Scientist: A phenylalanine on a loop of the target, an MmcQ-like protein from Corynebacterium, is cradled between two helices of our 89-residue minibinder.

The target sequence is: MSTPLFDTARARCHDLPGAEKTFPFDGHNADIEVWKVRGKMFAMLTRGVVTLKADPHEAEMLRATHDWIQPGWHMNKRHWISVGDGVFAEGAQYLHDLVTDSYLLVAAGLPRRRRPVDPATFGRDEGG

The starting binder is: SEEERRREMRLAAIDFIVRAWIQAAYQFGDGFADGEDPNVPLPDPDEPYDEPLPTPEEIRRHIAEYRPYMSPSERRFALRYLRRREAAQ

Backbone model:
Amino acid sequence: MSTPLFDTARARCHDLPGAEKTFPFDGHNADIEVWKVRGKMFAMLTRGVVTLKADPHEAEMLRATHDWIQPGWHMNKRHWISVGDGVFAEGAQYLHDLVTDSYLLVAAGLPRRRRPVDPATFGRDEGG
Amino acid sequence: SEEERRREMRLAAIDFIVRAWIQAAYQFGDGFADGEDPNVPLPDPDEPYDEPLPTPEEIRRHIAEYRPYMSPSERRFALRYLRRREAAQ
Repeated sequence: MSTPLFDTARARCHDLPGAEKTFPFDGHNADIEVWKVRGKMFAMLTRGVVTLKADPHEAEMLRATHDWIQPGWHMNKRHWISVGDGVFAEGAQYLHDLVTDSYLLVAAGLPRRRRPVDPATFGRDEGG
Repeated sequence: SEEERRREMRLAAIDFIVRAWIQAAYQFGDGFADGEDPNVPLPDPDEPYDEPLPTPEEIRRHIAEYRPYMSPSERRFALRYLRRREAAQ
């Protein structure tokens, strides 16, 4: 399904080095779209939300600040958030940065040799 | 409308299958989804999945209810998950 929320998140996922789009159910189900880096999920696009990994402290603050950020849909609730289209009140860049943060957290969990980018330095511009 | 009702049932089926997929990853590791990368990223291993898992009876009931709104690969996954849950009891 194409929505502004998913189109925005997908565009950022596509641009992240080593990011691969997958469908866990054999492509028959375009309704469940999962983005992985080196086999590890960093974004799930389904059910009207984008589900992303977040630092547990930041996840708590994000949920407290925005009613359109909820605990990760079916995921560990301390480490994952689900972002609704209310994010556009902050702007598309806000979503872009959340996707990037998730990717970097997941990449940081990879063996150093397998990381497509250096999580400590990647994405430090003010991009917009 | 009938289109609206079908959409609602498809959304419920998605909810069931994604939940089952994530729960299976926590309980049995990766590799259950048809035709895709078997390495499902597990959440942080220091924060285990602690919500109640459905019983095999609940899984069977949901499969029967949602089958018309599921793809063949979703149906195959759900049946494999059911069998694994039954074997783990």

How do they fit together?

Colleague: All structures and outcomes here are computed, and none is confirmed by experiment. That residue is the target's Phe25, held between binder helices 1 and 3. Helix 1 also lies across the target's Ile32, Met44, Trp73 and His74, while a long binder loop passes its Lys36, Lys40 and Lys77. Each variant is compared with the running best, initially this design.

Scientist: What do the loop mutations E36V, D44L and E47Q do together?

Colleague: The modelled interface deteriorates sharply. Binder Glu47 originally rests against the target's Asn76 and His79, while Glu36 and Asp44 contribute little contact. The variant cannot be placed reliably, so new contacts are unknown. Losing three negative charges near a lysine-rich surface may be the trouble.

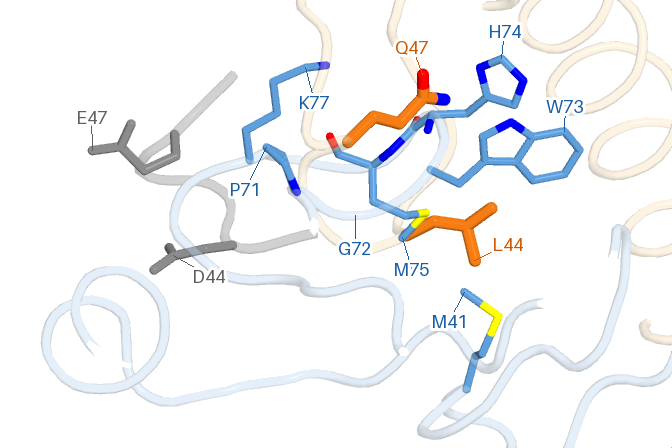
E47Q and D44L, laid onto the earlier pose near target Met75 and Lys77, with old side chains gray, new ones orange and target residues blue. In every panel, a dashed line is a polar contact in that particular model; the text follows the consensus of the predictions, so the two can differ.

Scientist: And R19Q with E36D?

Colleague: Predicted affinity is about the same. On helix 1, glutamine leans on target His74 as arginine did, and the shorter Asp36 gives up only a glancing contact with target Asp26. The salt bridge from binder Glu51 to target Lys77 also goes, at no evident net cost.

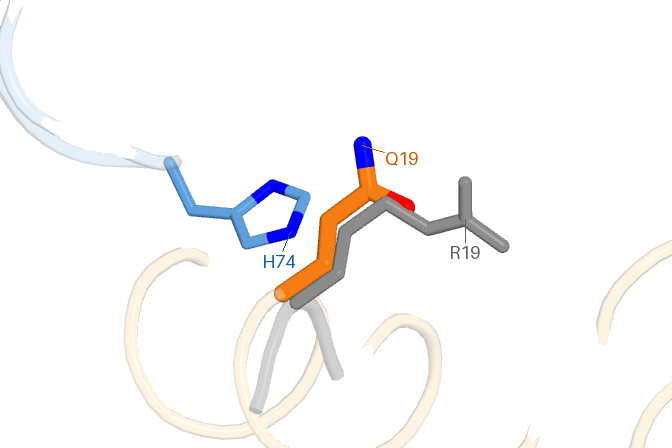
R19Q beside target His74.

Scientist: What about E36T alone?

Colleague: The modelled interface holds level. Threonine makes no lasting contact where glutamate only grazed target Asp26, so this charge seems dispensable in the starting design.

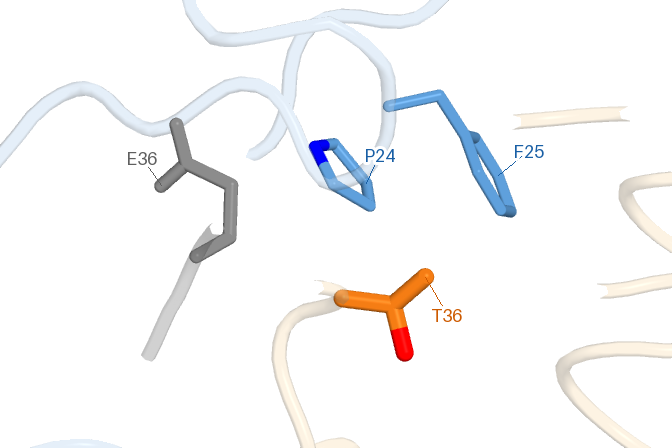
E36T near target Pro24 and Phe25, with the old binder laid onto the new pose.

Scientist: How do I14L in helix 1 and E74N in helix 3 fare?

Colleague: Predicted affinity decreases steeply. Binder Ile14 fits against the target's Asp31, Ile32 and Arg47, but leucine, branching farther from the backbone, keeps only Ile32. Asn74 hardly reaches target Phe25, which glutamate covered, and binder Ser73 stops resting on that ring. Either loss of packing could be responsible.

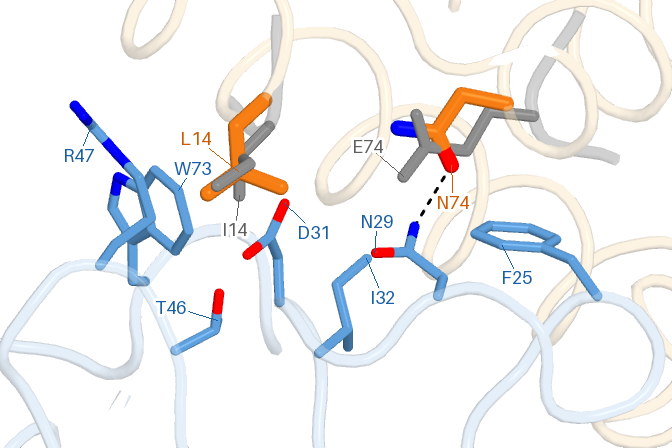
I14L and E74N with target Phe25, Asp31, Ile32 and Arg47.

Scientist: What happens with D34A in the loop?

Colleague: Predicted affinity is essentially unchanged. The binder's aspartate merely brushes target Pro24, so trimming it to alanine sacrifices little.

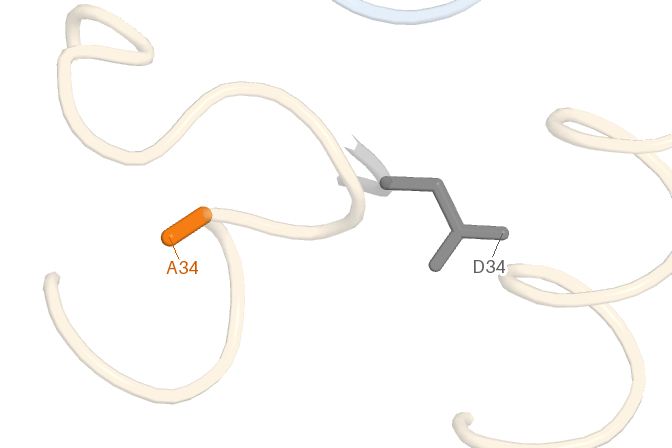
D34A, with the old binder laid onto the new pose and no target residue close enough to draw.

Scientist: And P43L, farther along the loop?

Colleague: The modelled interface improves, and this becomes the running best. Proline scarcely reaches the target's Met75 and Trp80, whereas leucine settles against both, plausibly burying their nonpolar surfaces. Elsewhere, binder Ala33 meets target Phe25, Asp34 forms a backbone hydrogen bond with target Pro24, and Glu36 pairs with target Lys36.

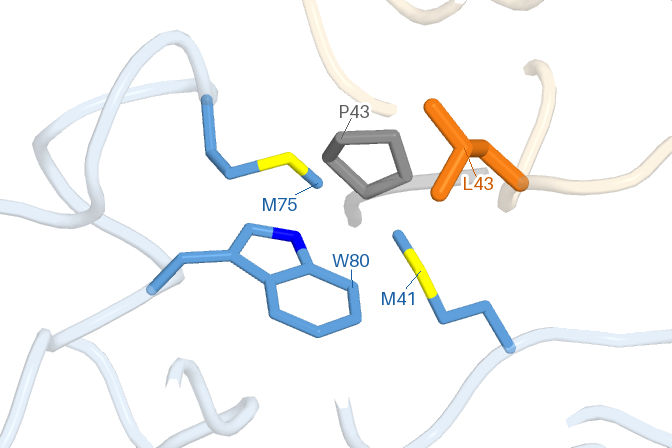
P43L with target Met41, Met75 and Trp80, the old binder laid onto the new pose.

Scientist: On that background, what do I22V, A33R and D50Y do?

Colleague: Predicted affinity is lower. Binder Val22 still touches target Met75, and Tyr50 drops a marginal contact with target Arg78. Arg33 hydrogen-bonds to the target's Pro24 backbone but abandons alanine's contact with Phe25. Hydrogen bonds from binder Asp15, Tyr26 and Asp34 vanish, so the bulkier loop residues may disturb the fit.

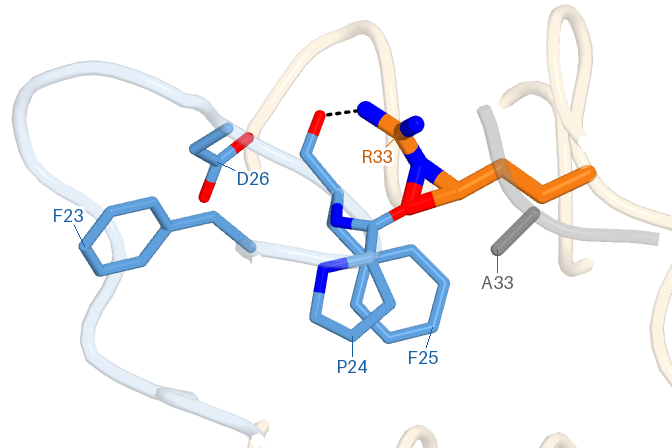
A33R beside target Pro24 and Phe25.

Scientist: What comes of I14P with V40Y?

Colleague: There is a large decrease in predicted affinity. Binder Pro14 trades isoleucine's contacts for target Asn29, and the neighbouring Arg10 and Leu11 lose their hold on target Asp31 and Arg47. In the loop, Tyr40 keeps valine's contact with target Gly39 and adds a hydrogen bond to the Arg38 backbone. Proline distorting helix 1 is the likelier cause, though it isn't isolated.

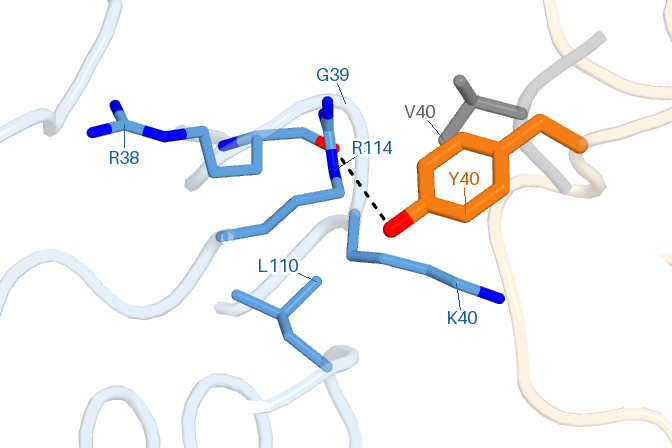
V40Y near target Arg38, Gly39 and Arg114.

Scientist: And V40E by itself?

Colleague: The modelled interface is much as before. Glutamate exchanges valine's contact with target Gly39 for a salt bridge to Arg114, while binder Asp15 loses a hydrogen bond to target His74. These may cancel, and exposed salt bridges often add little because water competes for both charges.

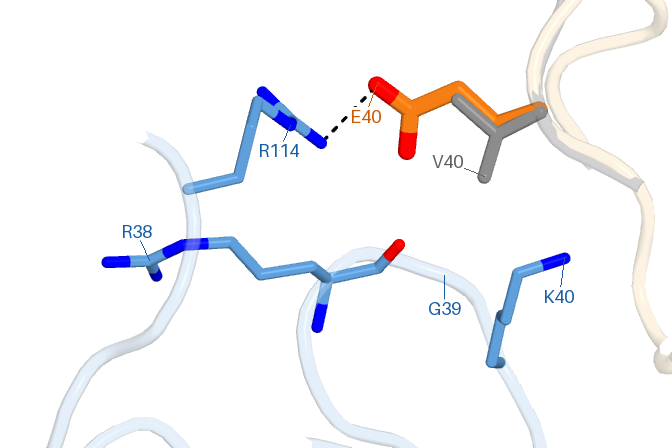
V40E with target Gly39, Lys40 and Arg114.

Scientist: How does the loop take L42W?

Colleague: Predicted affinity decreases. Binder Leu42 nestles against the target's Lys36 and Met41 and pairs its backbone with Met41. Tryptophan touches Lys40 and Met41 instead and loses that hydrogen bond, while binder Ala33 leaves target Pro24 and Phe25. The large ring probably displaces the loop.

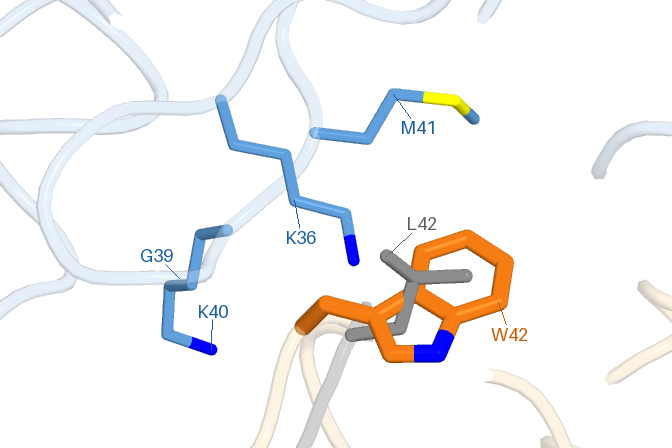
L42W among target Lys36, Lys40 and Met41.

Scientist: What about W21F and I22F in helix 1, together with L42A?

Colleague: The modelled interface deteriorates badly. Binder Phe21 keeps tryptophan's contacts with target Pro24, Phe25 and Val34 but misses Met41. Phe22 spreads from target Met75 onto Met41, Met44 and His74, while Ala42 loses all of leucine's contacts. Extra aromatic contact evidently doesn't rescue the combination, but the blame can't be divided.

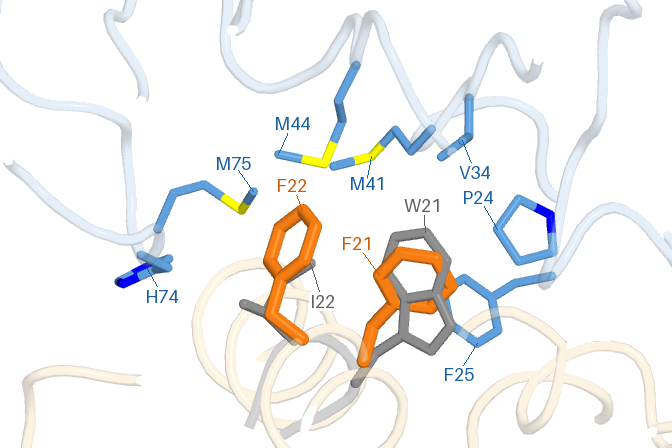
W21F and I22F with target Phe25, Val34, Met41 and Met75.

Scientist: Suppose V40E is combined with P48E and P68D, also in loops?

Colleague: Predicted affinity increases, and all three are carried forward. Binder Glu40 again bridges to target Arg114, Glu48 keeps proline's backbone hydrogen bond to target Asn76, and position 68 stays clear of the target. Binder Ser73 gains a hydrogen bond to target Asp26, though Ala33 and Asp34 each lose a contact. Since V40E alone changes little, the others presumably matter, perhaps through charge or flexibility; the contacts don't settle it.

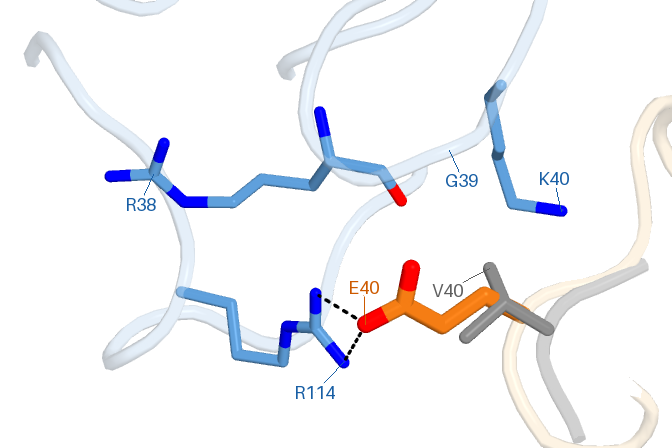
V40E near target Arg38, Lys40 and Arg114.

Scientist: What follows from L11V and P41G?

Colleague: Predicted affinity is lower than for the new running best. Binder Val11 still touches target Arg47 but lacks leucine's backbone hydrogen bond to it. Gly41 preserves proline's backbone bond to target Lys40, and binder Tyr26 slips off target Met75. Valine suits helices less well and glycine loosens loops, so either could contribute.

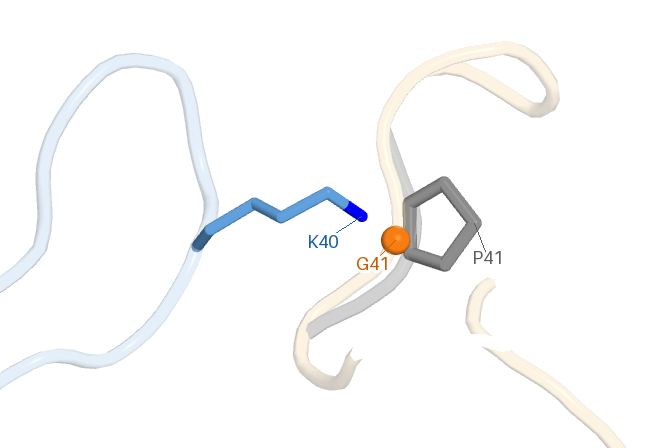
P41G beside target Lys40.

Scientist: And R19Q with the loop mutations P45E and E47R?

Colleague: The modelled interface deteriorates. In the running best, binder Glu47 forms a salt bridge with target Lys53 and a hydrogen bond with Trp80. Arginine loses both and brings positive charge close to that lysine. Repulsion is the natural suspect, since Gln19 stays on target His74 and position 45 loses only a faint contact with target Lys40.

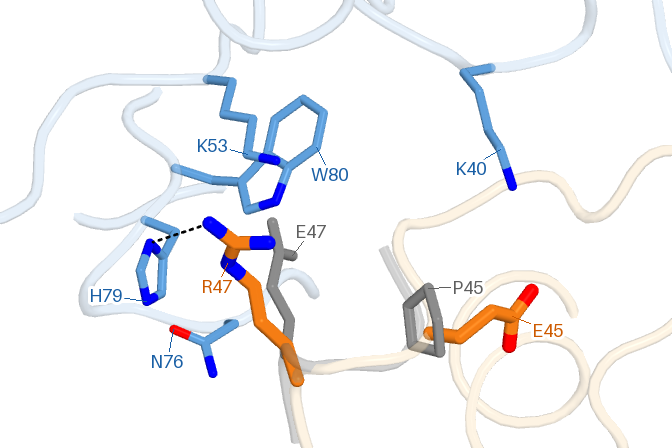
E47R and P45E with target Lys40, Lys53, His79 and Trp80.

Scientist: What if R19Q comes with V18L and L43A?

Colleague: Predicted affinity is far lower. Binder Leu18 touches the same target residues as valine, namely Ile32, Met44, Trp73 and His74, and Gln19 keeps His74. Ala43 loses leucine's packing on target Met75 and its backbone bond to Lys40, and neighbouring Leu42 loosens too. That suggests a lost loop anchor, though crowding by Leu18 remains possible.

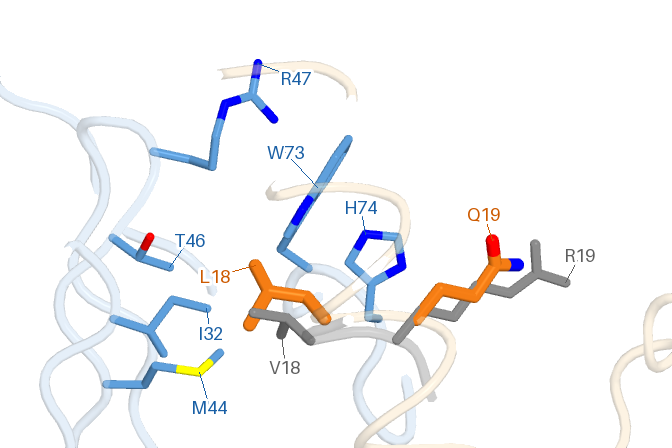
V18L and R19Q with target Ile32, Met44, Trp73 and His74.

Scientist: How do R19L and D34E fare?

Colleague: The modelled interface improves, and both join the running best. Binder Leu19 lies against target His74 as arginine did, now without a charge. Glu34 reaches target Pro24 as well as Phe25, where aspartate by this stage touches only Phe25. A nonpolar partner for histidine and a longer reach are both plausible gains, but neither is tested alone.

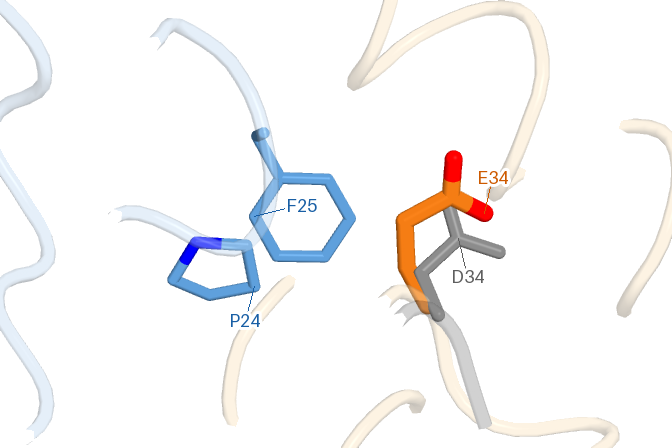
D34E beside target Pro24 and Phe25.

Scientist: What about Y26F in helix 1, with D44L and E48N?

Colleague: Predicted affinity decreases greatly. Binder Tyr26 rests on target Met75 and Asn76 and hydrogen-bonds to Trp80 and the Asn76 backbone; phenylalanine, lacking the hydroxyl, loses even the packing. Binder Asp44 now has a salt bridge to target Lys53, which leucine swaps for contact with Lys40, Val106 and Gly109. Asn48 retains the backbone bond to target Asn76, so the other two look more suspect.

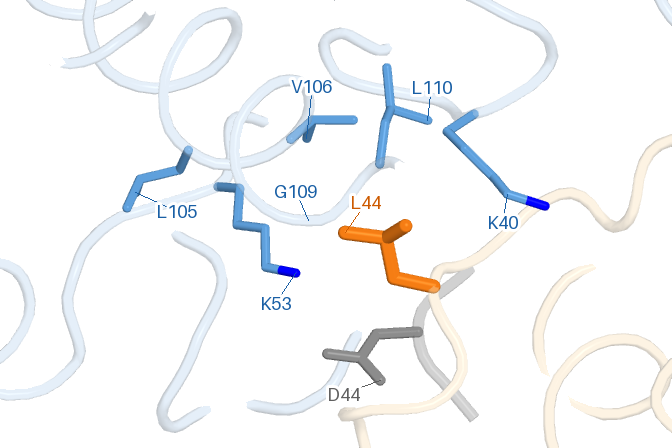
D44L with target Lys40, Lys53, Val106 and Gly109.

Scientist: And D44S alone?

Colleague: The modelled interface deteriorates severely. Neutral serine only skims target Lys53, and binder Glu34, Gly35 and Glu47 lose contacts with target Phe25, Lys36 and Asn76, respectively. This single mutation suggests that the aspartate's salt bridge steadies much of the loop, which fits the leucine result too.

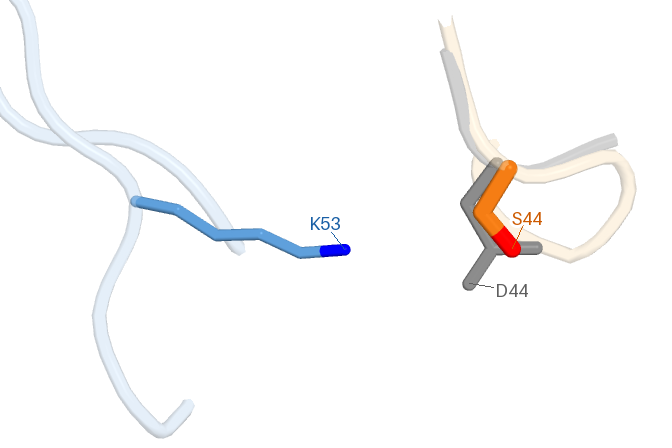
D44S beside target Lys53.

Scientist: What does Y26F do with E40I and E48R?

Colleague: Predicted affinity is lower. Binder Phe26 again loses tyrosine's contacts. Ile40 touches target Gly39 but gives up glutamate's salt bridge, made with target Lys40 in the running best. Arg48 keeps the backbone bond to target Asn76. The missing hydroxyl and a less negative loop could both hurt, despite new packing by binder Leu43 and Glu47 on target Trp80.

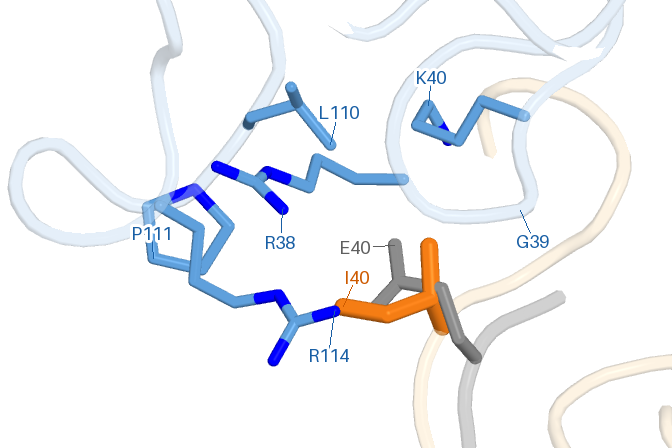
E40I near target Gly39, Lys40 and Arg114.

Scientist: Which design comes out best overall?

Colleague: The one carrying R19L, D34E, V40E, P43L, P48E and P68D. Its predicted affinity is far higher than the starting design's, and its interface is modelled with confidence.

Its sequence is: SEEERRREMRLAAIDFIVLAWIQAAYQFGDGFAEGEDPNEPLLDPDEEYDEPLPTPEEIRRHIAEYRDYMSPSERRFALRYLRRREAAQ

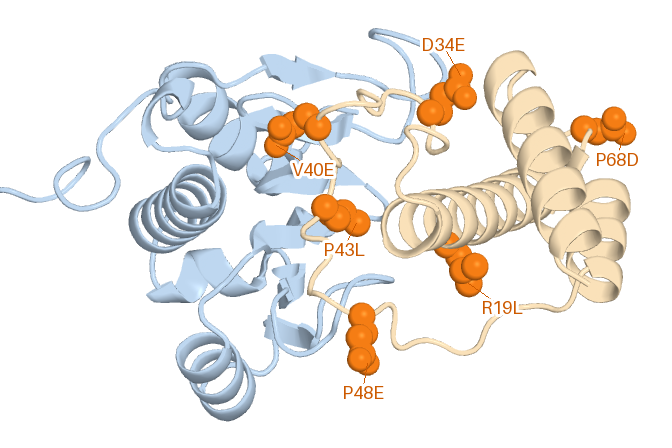
The whole final complex, with the target pale blue, the binder pale orange and side chains that differ from the start as orange spheres.

Scientist: So what does this target want from a binder?

Colleague: The predictions favor a closely fitted nonpolar helix face. Binder Ile14 and Val18 cover target Ile32 and its neighbours, Trp21 spans target Phe25 and Met41, and Ile17, Glu74 and Phe77 surround Phe25. Binder Tyr26 supplies a ring and a hydroxyl near target Asn76 and Trp80. Where these were mutated, it was always alongside other changes, so their individual importance is inferred.

In the loop, the predictions favor leucines at binder positions 42 and 43, against target Met41 and Met75, and acidic side chains at 44 and 47, facing target Lys53. Single mutations support Leu42, Leu43 and Asp44 most directly, whereas position 36 appears tolerant in the starting design. They argue against proline within helix 1, a bulky ring at 42, alanine in place of those leucines, and neutral or positive side chains where the binder meets target Lys53.